Designing a minibinder against a Tudor domain protein

The target is the hypervirulence associated protein TUDOR domain-containing protein from Halobacteriales: MSDELSPNDLREGMEIELNWSPKGPGSGGTVEGEVTRVWRPEDDVREFTVREERINWNVYTEYRKPPVERVEIGEKDSGDSDPEAQTVGRLERIVLRSQ

The starting design is a 94-residue minibinder: MTALERIEAREAELVGNLNLKTARRALRLADSFLEDVETEESEEAAERLYRLLRAAVARLKADPGAEPKFIFIFERFADEAREFREEVERRRRQ

Backbone model:
Amino acid sequence: MSDELSPNDLREGMEIELNWSPKGPGSGGTVEGEVTRVWRPEDDVREFTVREERINWNVYTEYRKPPVERVEIGEKDSGDSDPEAQTVGRLERIVLRSQ
Amino acid sequence: MTALERIEAREAELVGNLNLKTARRALRLADSFLEDVETEESEEAAERLYRLLRAAVARLKADPGAEPKFIFIFERFADEAREFREEVERRRRQ
């Protein structure tokens, strides 16, 4: 049995691996980090964040193809030409790493 | 009704009435339209949805109160509409 999780299994503090697939050019990706935010307004997780060092990975799970957004911490005062967040793909899998 | 007709009937909810308070609802509607477009494999509906989603992005960028996450999600959905239109077009040219 795999350690695959659904968004509703997530709790702050969990160490997980996110897997996503790209749209367009590029490869799919993987990140490992700690769940730092879970937003569950009506019993279902609609958003969560995984922290990887200085990067927040936001996942918007209320949509059928959940976007994964990469946000570098400390990029808020960047110029008008460099977006602070970028789409990296859609969520494919969530895997529990270590208890 | 076709996906195109449904999209055209509710354009105002995507762009015309779009503001900070309605952005989440508009995204849920856009998500359902993406599903409709994909089910019908309609190049015309995909193109229409793409143009509307780009207009929504522009409108939110002009709103100083808009949350960046909504702009990001609208942009992702616009990209998906465009990618699907390109895929349908490619198949038709076979």
């Amino acid at each position: 049995m795999s350690d695959e999780l659904s968004p509703n299994d997530l709790r702050e503090g969990m160490e997980i691996e996110l897997n996503w697939s790209p749209k367009g050019p590029g490869s799919g990706g993987t990140v490992e980090g700690e769940v730092t935010r879970v937003w569950r307004p009506e019993d279902d997780v609609r958003e969560f964040t995984v922290r990887e060092e200085r990067i927040n990975w936001n996942v918007y799970t209320e949509y059928r193809k959940p976007p994964v957004e990469r946000v570098e911490i400390g990029e808020k005062d960047s110029g008008d030409s460099d977006p602070e967040a970028q789409t990296v793909g859609r969520l494919e899998r969530i895997v529990l790493r270590s208890q | 009704m076709t996906a195109l007709e449904r999209i055209e009937a509710r354009e105002a909810e995507l762009v015309g009435n779009l503001n900070l308070k309605t952005a989440r609802r508009a995204l849920r509607l856009a998500d359902s339209f993406l599903e409709d477009v994909e089910t019908e494999e309609s190049e015309e509906a995909a193109e229409r949805l793409y143009r509307l989603l780009r207009a929504a992005v522009a409108r939110l960028k002009a709103d100083p109160g808009a949350e960046p996450k909504f702009i990001f999600i609208f942009e992702r959905f616009a990209d998906e509409a465009r990618e699907f239109r390109e895929e349908v077009e490619r198949r038709r040219r076979q």

Binder helices 2 and 4 face a site built from strands and loops. There the target offers the rings of Trp39, Tyr60, Tyr63 and Pro67, acidic Glu47, Glu62 and Glu69, and basic Lys23, Arg64, Lys65 and Arg90. Nothing here is measured; all structures and effects are predicted. Each variant is made from, and compared with, the best design so far, called the parent.

Binder Phe72, on helix 4, rests against target Tyr60, Pro67, Glu69 and Thr87. What does Phe72Arg do?

Prediction: The computed effect is neutral, and the parent stays. Arginine forms a salt bridge with target Glu69 and touches Ala85, perhaps offsetting the lost ring packing.

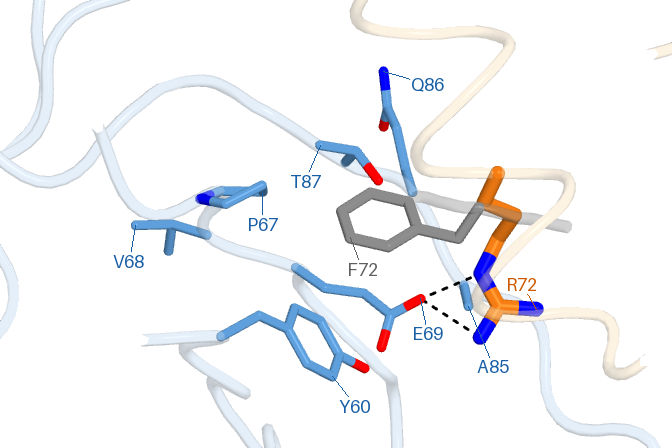
Phe72Arg, with the old side chain gray, the new one orange, and target residues including Tyr60 and Glu69 blue. In every panel, a dashed line is a polar contact in that particular model; a bond that most other predictions lack is treated as absent in the text.

Next door, binder Ile73 lies against target Tyr60 and Tyr63. How does Ile73Tyr fare?

Prediction: The modelled interface deteriorates sharply. No reliable binding arrangement emerges, possibly because another ring cannot fit beside these tyrosines.

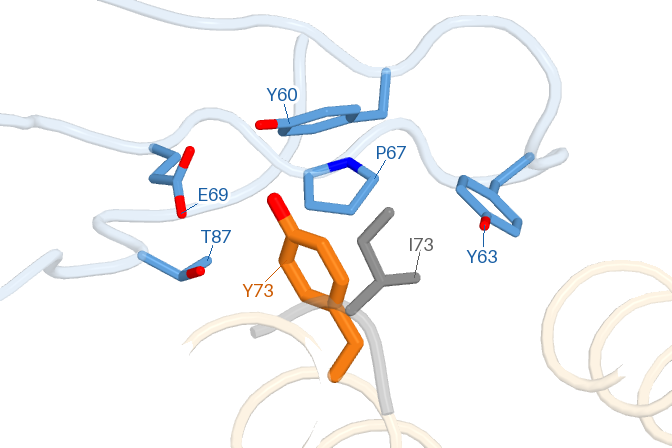
Ile73Tyr with target Tyr60, Tyr63 and Pro67.

Binder Lys69, on helix 4, pairs with target Glu47 and leans on Tyr60. What follows from Lys69Phe?

Prediction: The edit is predicted to impair binding severely. The binder's placement becomes uncertain, plausibly because phenylalanine offers the glutamate no opposite charge.

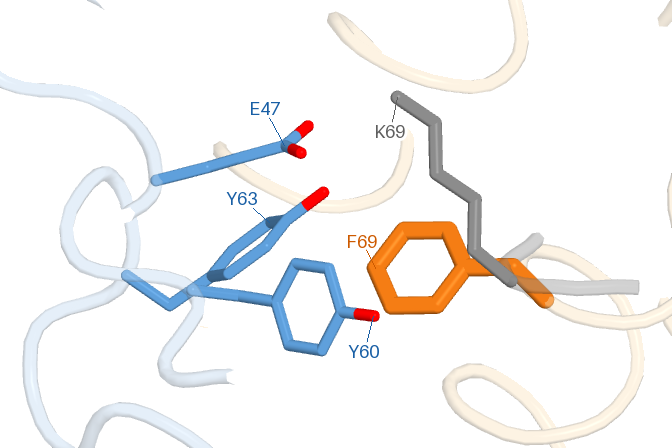
Lys69Phe with target Glu47, Tyr60 and Tyr63.

On helix 2, binder Asp31 touches target Tyr63, forms a salt bridge with Arg64 and hydrogen-bonds to that arginine's backbone. What about Asp31Leu?

Prediction: The predicted effect is strongly negative, with no dependable model of the complex. Leucine's side chain can make neither polar interaction, a likely cause.

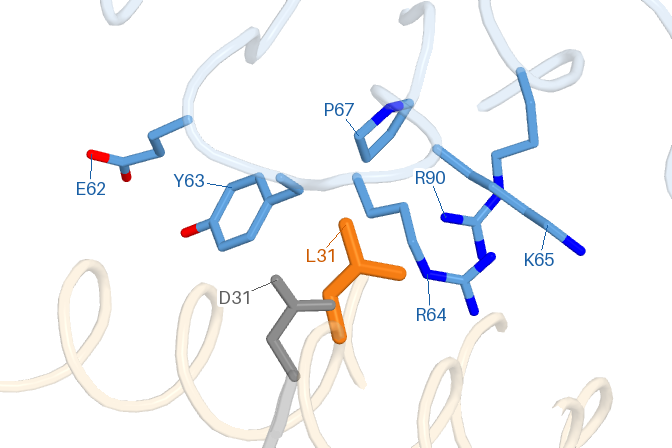
Asp31Leu with target Tyr63, Arg64 and Lys65.

Asp31Asn turns the same binder carboxylate, facing target Arg64, into a neutral amide. What happens?

Prediction: The modelled interface deteriorates. Asparagine keeps the hydrogen bond to the target Arg64 backbone and adds one to Arg90, but binder positions 31 and 38 lose their salt bridges to Arg64. The charge appears to matter.

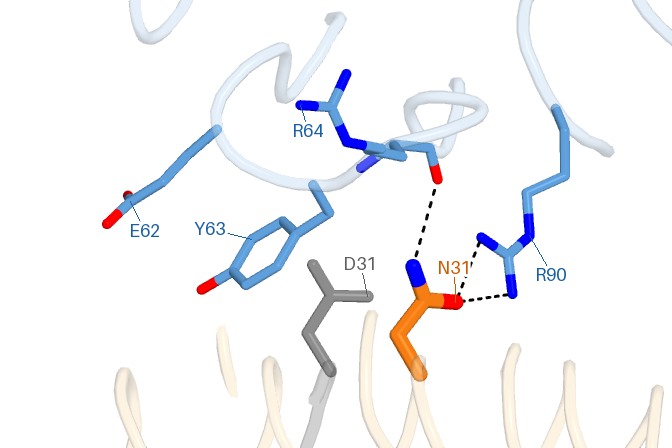
Asp31Asn with target Tyr63, Arg64 and Arg90.

Lys69Tyr puts a phenol where the binder's lysine meets target Glu47 and Tyr60. How does it compare?

Prediction: Predicted binding is greatly impaired, and the binder finds no clear position. A ring bearing a hydroxyl apparently cannot replace the flexible, charged lysine.

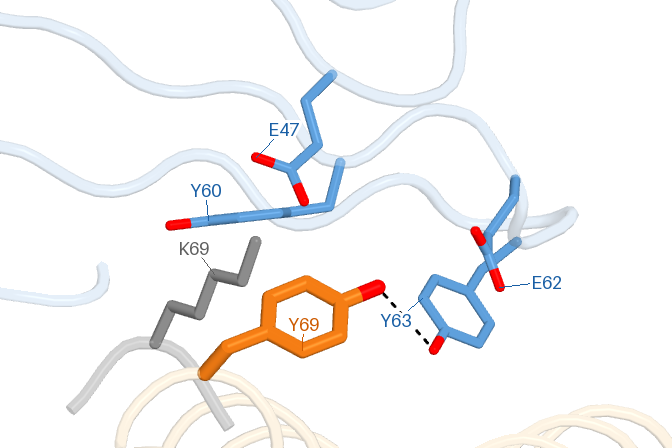
Lys69Tyr with target Glu47, Tyr60 and Glu62.

Binder Leu27, on helix 2, sits against target Tyr63. What does Leu27Arg bring?

Prediction: A large negative effect is predicted, and the geometry of the complex is left in doubt. The edit probably puts charge where the tyrosine needs nonpolar cover.

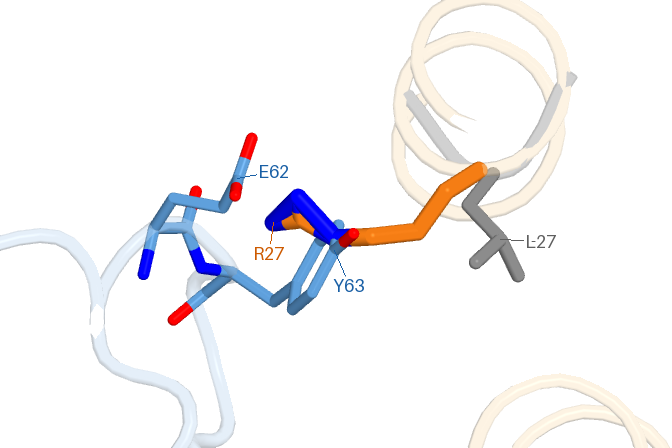
Leu27Arg laid onto the parent's pose, with target Glu62 and Tyr63.

Binder Phe77 reaches target Tyr63 from helix 4. What is the effect of Phe77Val?

Prediction: The modelled interface deteriorates badly, leaving no trustworthy pose. Valine may be too short to reach the tyrosine, and it is also less suited to helices.

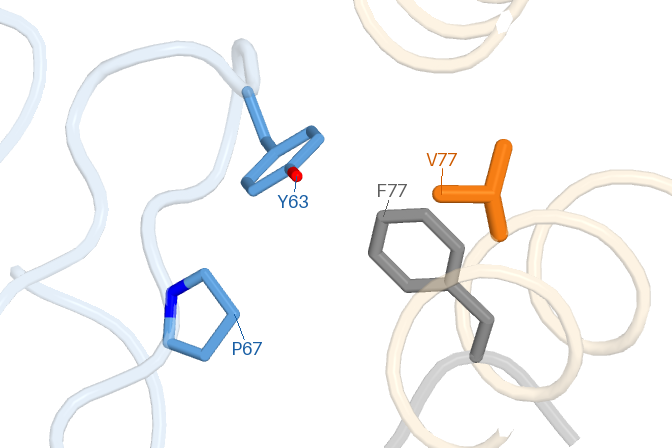
Phe77Val with target Tyr63 and Pro67.

Binder Glu80, on helix 4, forms a salt bridge with target Lys65. What if Glu80Asp shortens it by one carbon?

Prediction: The edit is predicted to improve binding, and this variant becomes the parent. Asp80 pairs with target Arg90 instead, binder Glu83 also reaches Arg90, and the backbone of binder Asp31 gains a hydrogen bond to target Arg64. Engaging Arg90 may explain the gain, although binder Arg76 now lies near that like charge.

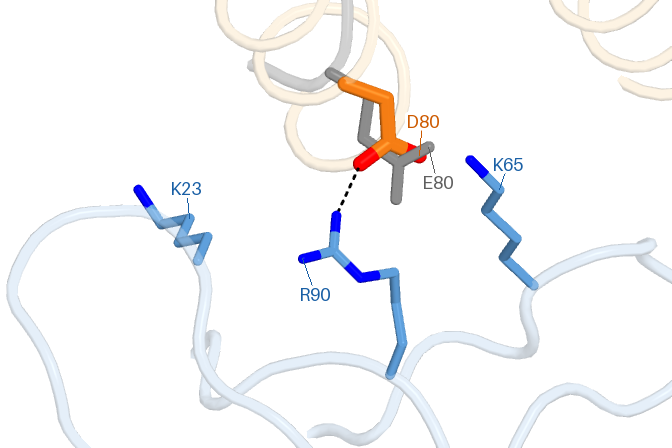
Glu80Asp with target Lys23, Lys65 and Arg90.

In this parent, binder Phe72 contacts target Tyr60, Pro67, Val68, Glu69 and Thr87. What does Phe72Arg do here?

Prediction: This time the predicted effect is negative. Arginine again pairs with target Glu69 and touches Ala85, but binder Asp31 loses its salt bridge and its new hydrogen bond to target Arg64. The cost of an edit seems to depend on the surrounding interface.

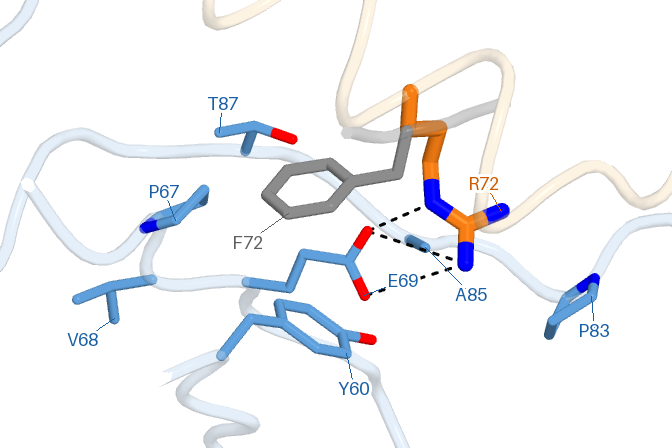
Phe72Arg with target Pro67, Val68, Glu69 and Ala85.

Lys69Arg changes the binder's positive group beside target Glu47 and Tyr60. What is the result?

Prediction: The modelled interface deteriorates. Arginine keeps the lysine's partners, so local contacts do not explain this; farther off, binder Glu83 loses its salt bridge to target Arg90.

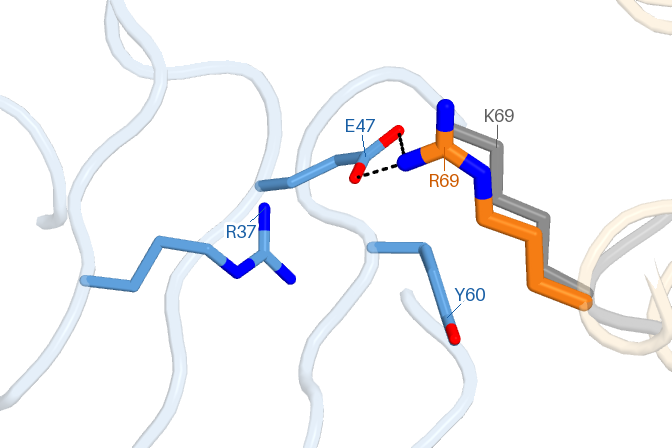
Lys69Arg with target Arg37, Glu47 and Tyr60.

Ile73Phe offers target Tyr60 and Tyr63 a nonpolar ring in place of the binder's branched side chain. How does it fare?

Prediction: The computed effect is strongly negative. The ring meets target Tyr60 and Pro67 but leaves Tyr63, while binder Phe72 loses its packing against target Tyr60, Pro67 and Glu69. The larger residue probably crowds out its neighbor.

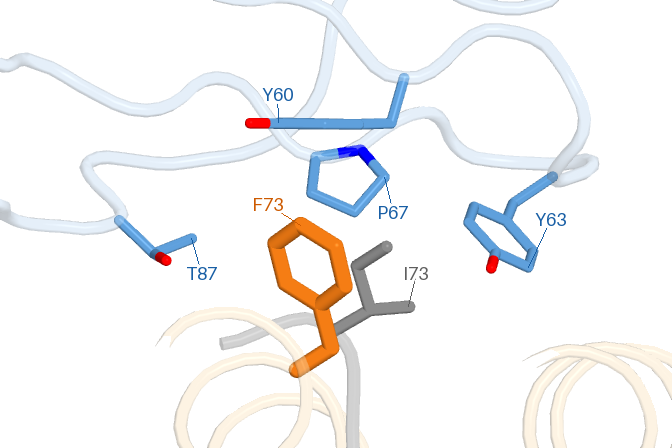
Ile73Phe with target Tyr60, Tyr63 and Pro67.

Binder Arg76, on helix 4, lies along target Lys23, Pro67 and Thr87, near positively charged Arg90. What comes of Arg76Ala?

Prediction: The modelled interface improves, and the edit joins Glu80Asp in the parent. Alanine still touches target Pro67, and its backbone hydrogen-bonds to Arg90. Relief of charge repulsion plausibly outweighs the lost contacts, including binder Glu83's salt bridge to target Arg90.

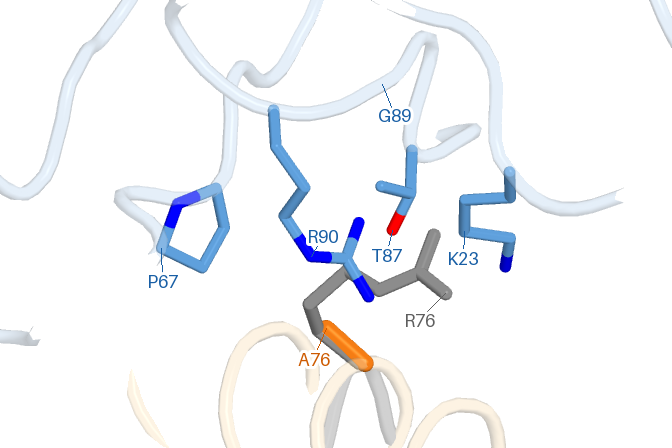
Arg76Ala with target Lys23, Pro67 and Arg90.

Binder Asp31 now nestles against target Tyr63 and Arg64, holding the latter by hydrogen bonds and a salt bridge. What does Asp31Trp do?

Prediction: It is predicted to impair binding greatly, and no convincing complex forms in the model. The indole lacks the charge and is probably too bulky.

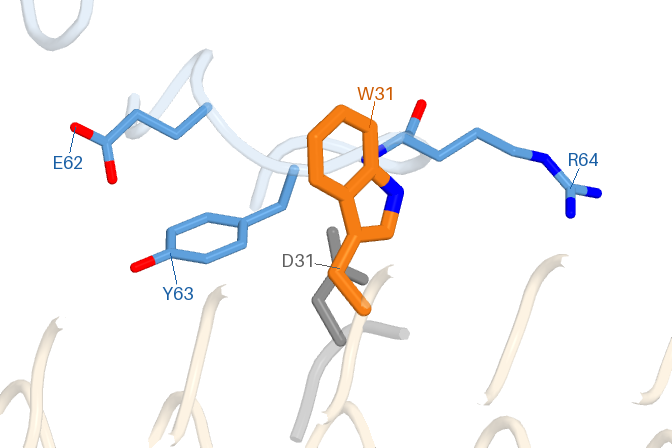
Asp31Trp with target Glu62, Tyr63 and Arg64.

Phe72Ala puts a methyl group where the binder's ring spans target Tyr60, Pro67, Val68, Glu69 and Thr87. What follows?

Prediction: The predicted effect is negative. Alanine only grazes target Glu69, Ala85 and Thr87, and binder Ala76 loses contact with target Pro67, suggesting that this patch needs a larger side chain.

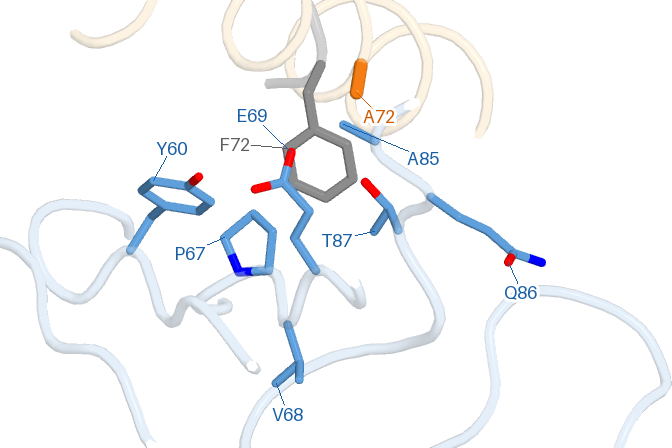
Phe72Ala with target Tyr60, Pro67, Glu69 and Thr87.

What happens when Asp31Pro replaces the binder aspartate beside target Tyr63 and Arg64?

Prediction: The modelled interface deteriorates steeply. Proline touches target Arg64 without polar bonds, and binder Arg24, Arg28 and Glu35 lose packing contacts. Besides removing the charge, it may distort helix 2.

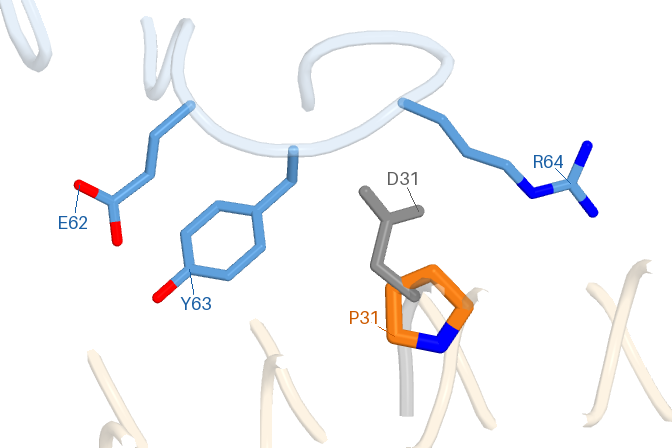
Asp31Pro with target Glu62, Tyr63 and Arg64.

Binder Arg24, on helix 2, lies against target Trp39 and Glu62 and forms salt bridges with Glu47 and Glu62. How does Arg24Met compare?

Prediction: Predicted binding is about unchanged, and the parent stays. Methionine keeps only the contact with target Trp39, so these salt bridges may contribute little overall.

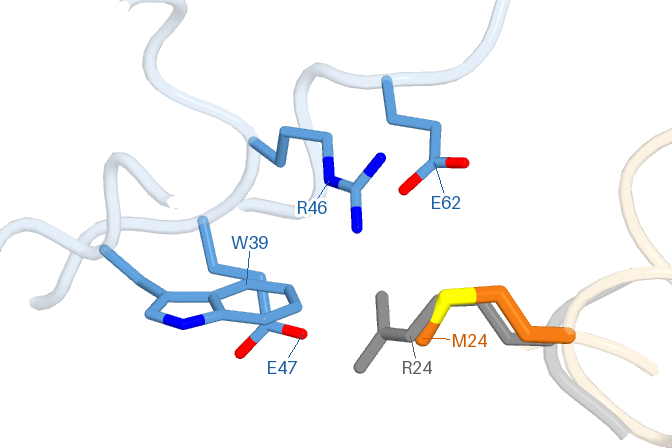
Arg24Met with target Trp39, Glu47 and Glu62.

Binder Glu83, on helix 4, hydrogen-bonds to the backbone of target Gly24. What does Glu83Asp change?

Prediction: The modelled interface holds about level, and the edit is not kept. Aspartate merely brushes target Lys23 and Gly24, so the hydrogen bond seems dispensable.

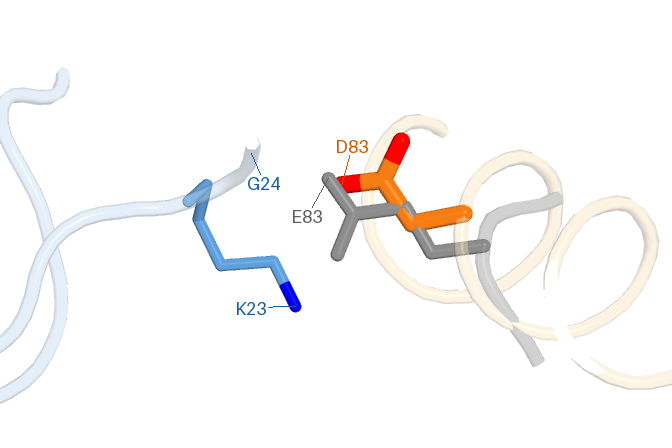
Glu83Asp with target Lys23 and Gly24.

Asp31Ala places a small, helix-friendly residue where the binder's aspartate engages target Tyr63 and Arg64. What is the outcome?

Prediction: The predicted effect is strongly negative. Alanine retains only the packing against target Tyr63, and binder Ala76 parts from target Pro67. Since alanine should neither crowd the site nor break the helix, the lost hold on target Arg64 is the likely cause.

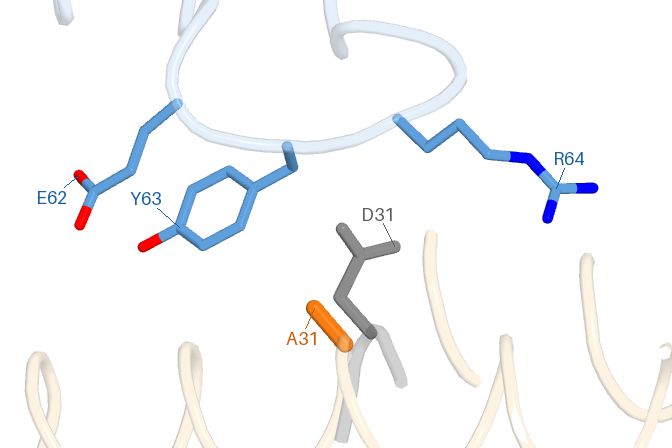
Asp31Ala with target Glu62, Tyr63 and Arg64.

The best design carries Glu80Asp and Arg76Ala, and its confidently modelled interface is greatly improved over the start: MTALERIEAREAELVGNLNLKTARRALRLADSFLEDVETEESEEAAERLYRLLRAAVARLKADPGAEPKFIFIFEAFADDAREFREEVERRRRQ

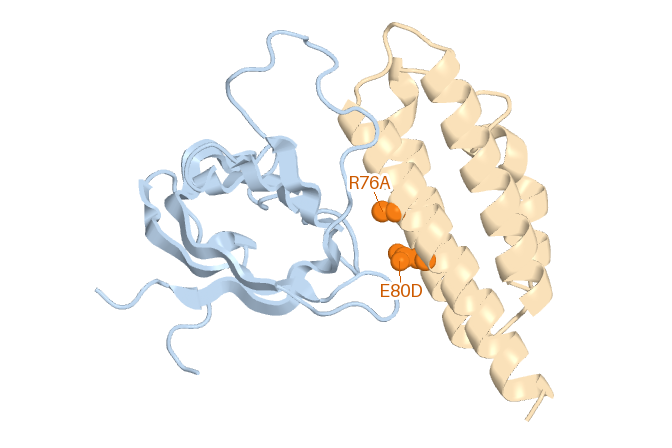
The final complex, with the target pale blue, the binder pale orange, and the Glu80Asp and Arg76Ala side chains as orange spheres.

For this target, the predictions favor a nonpolar center on the binder: Leu27, Ile73 and Phe77 around target Tyr63, and binder Phe72 across target Tyr60 and Pro67. They disfavor arginine at binder position 27, aromatic rings at 73, valine at 77 and alanine at 72. Arginine at 72 is neutral at best.

Among the polar positions, the predictions favor binder Asp31 against the side chain and backbone of target Arg64, where even asparagine falls short. They also favor binder Lys69 beside target Glu47, over arginine and especially over aromatic rings. Near target Arg90, the preference is for a short acid at binder position 80 and a small, uncharged residue rather than arginine at 76. Binder positions 24 and 83 appear more forgiving, accepting methionine and aspartate respectively with little predicted change.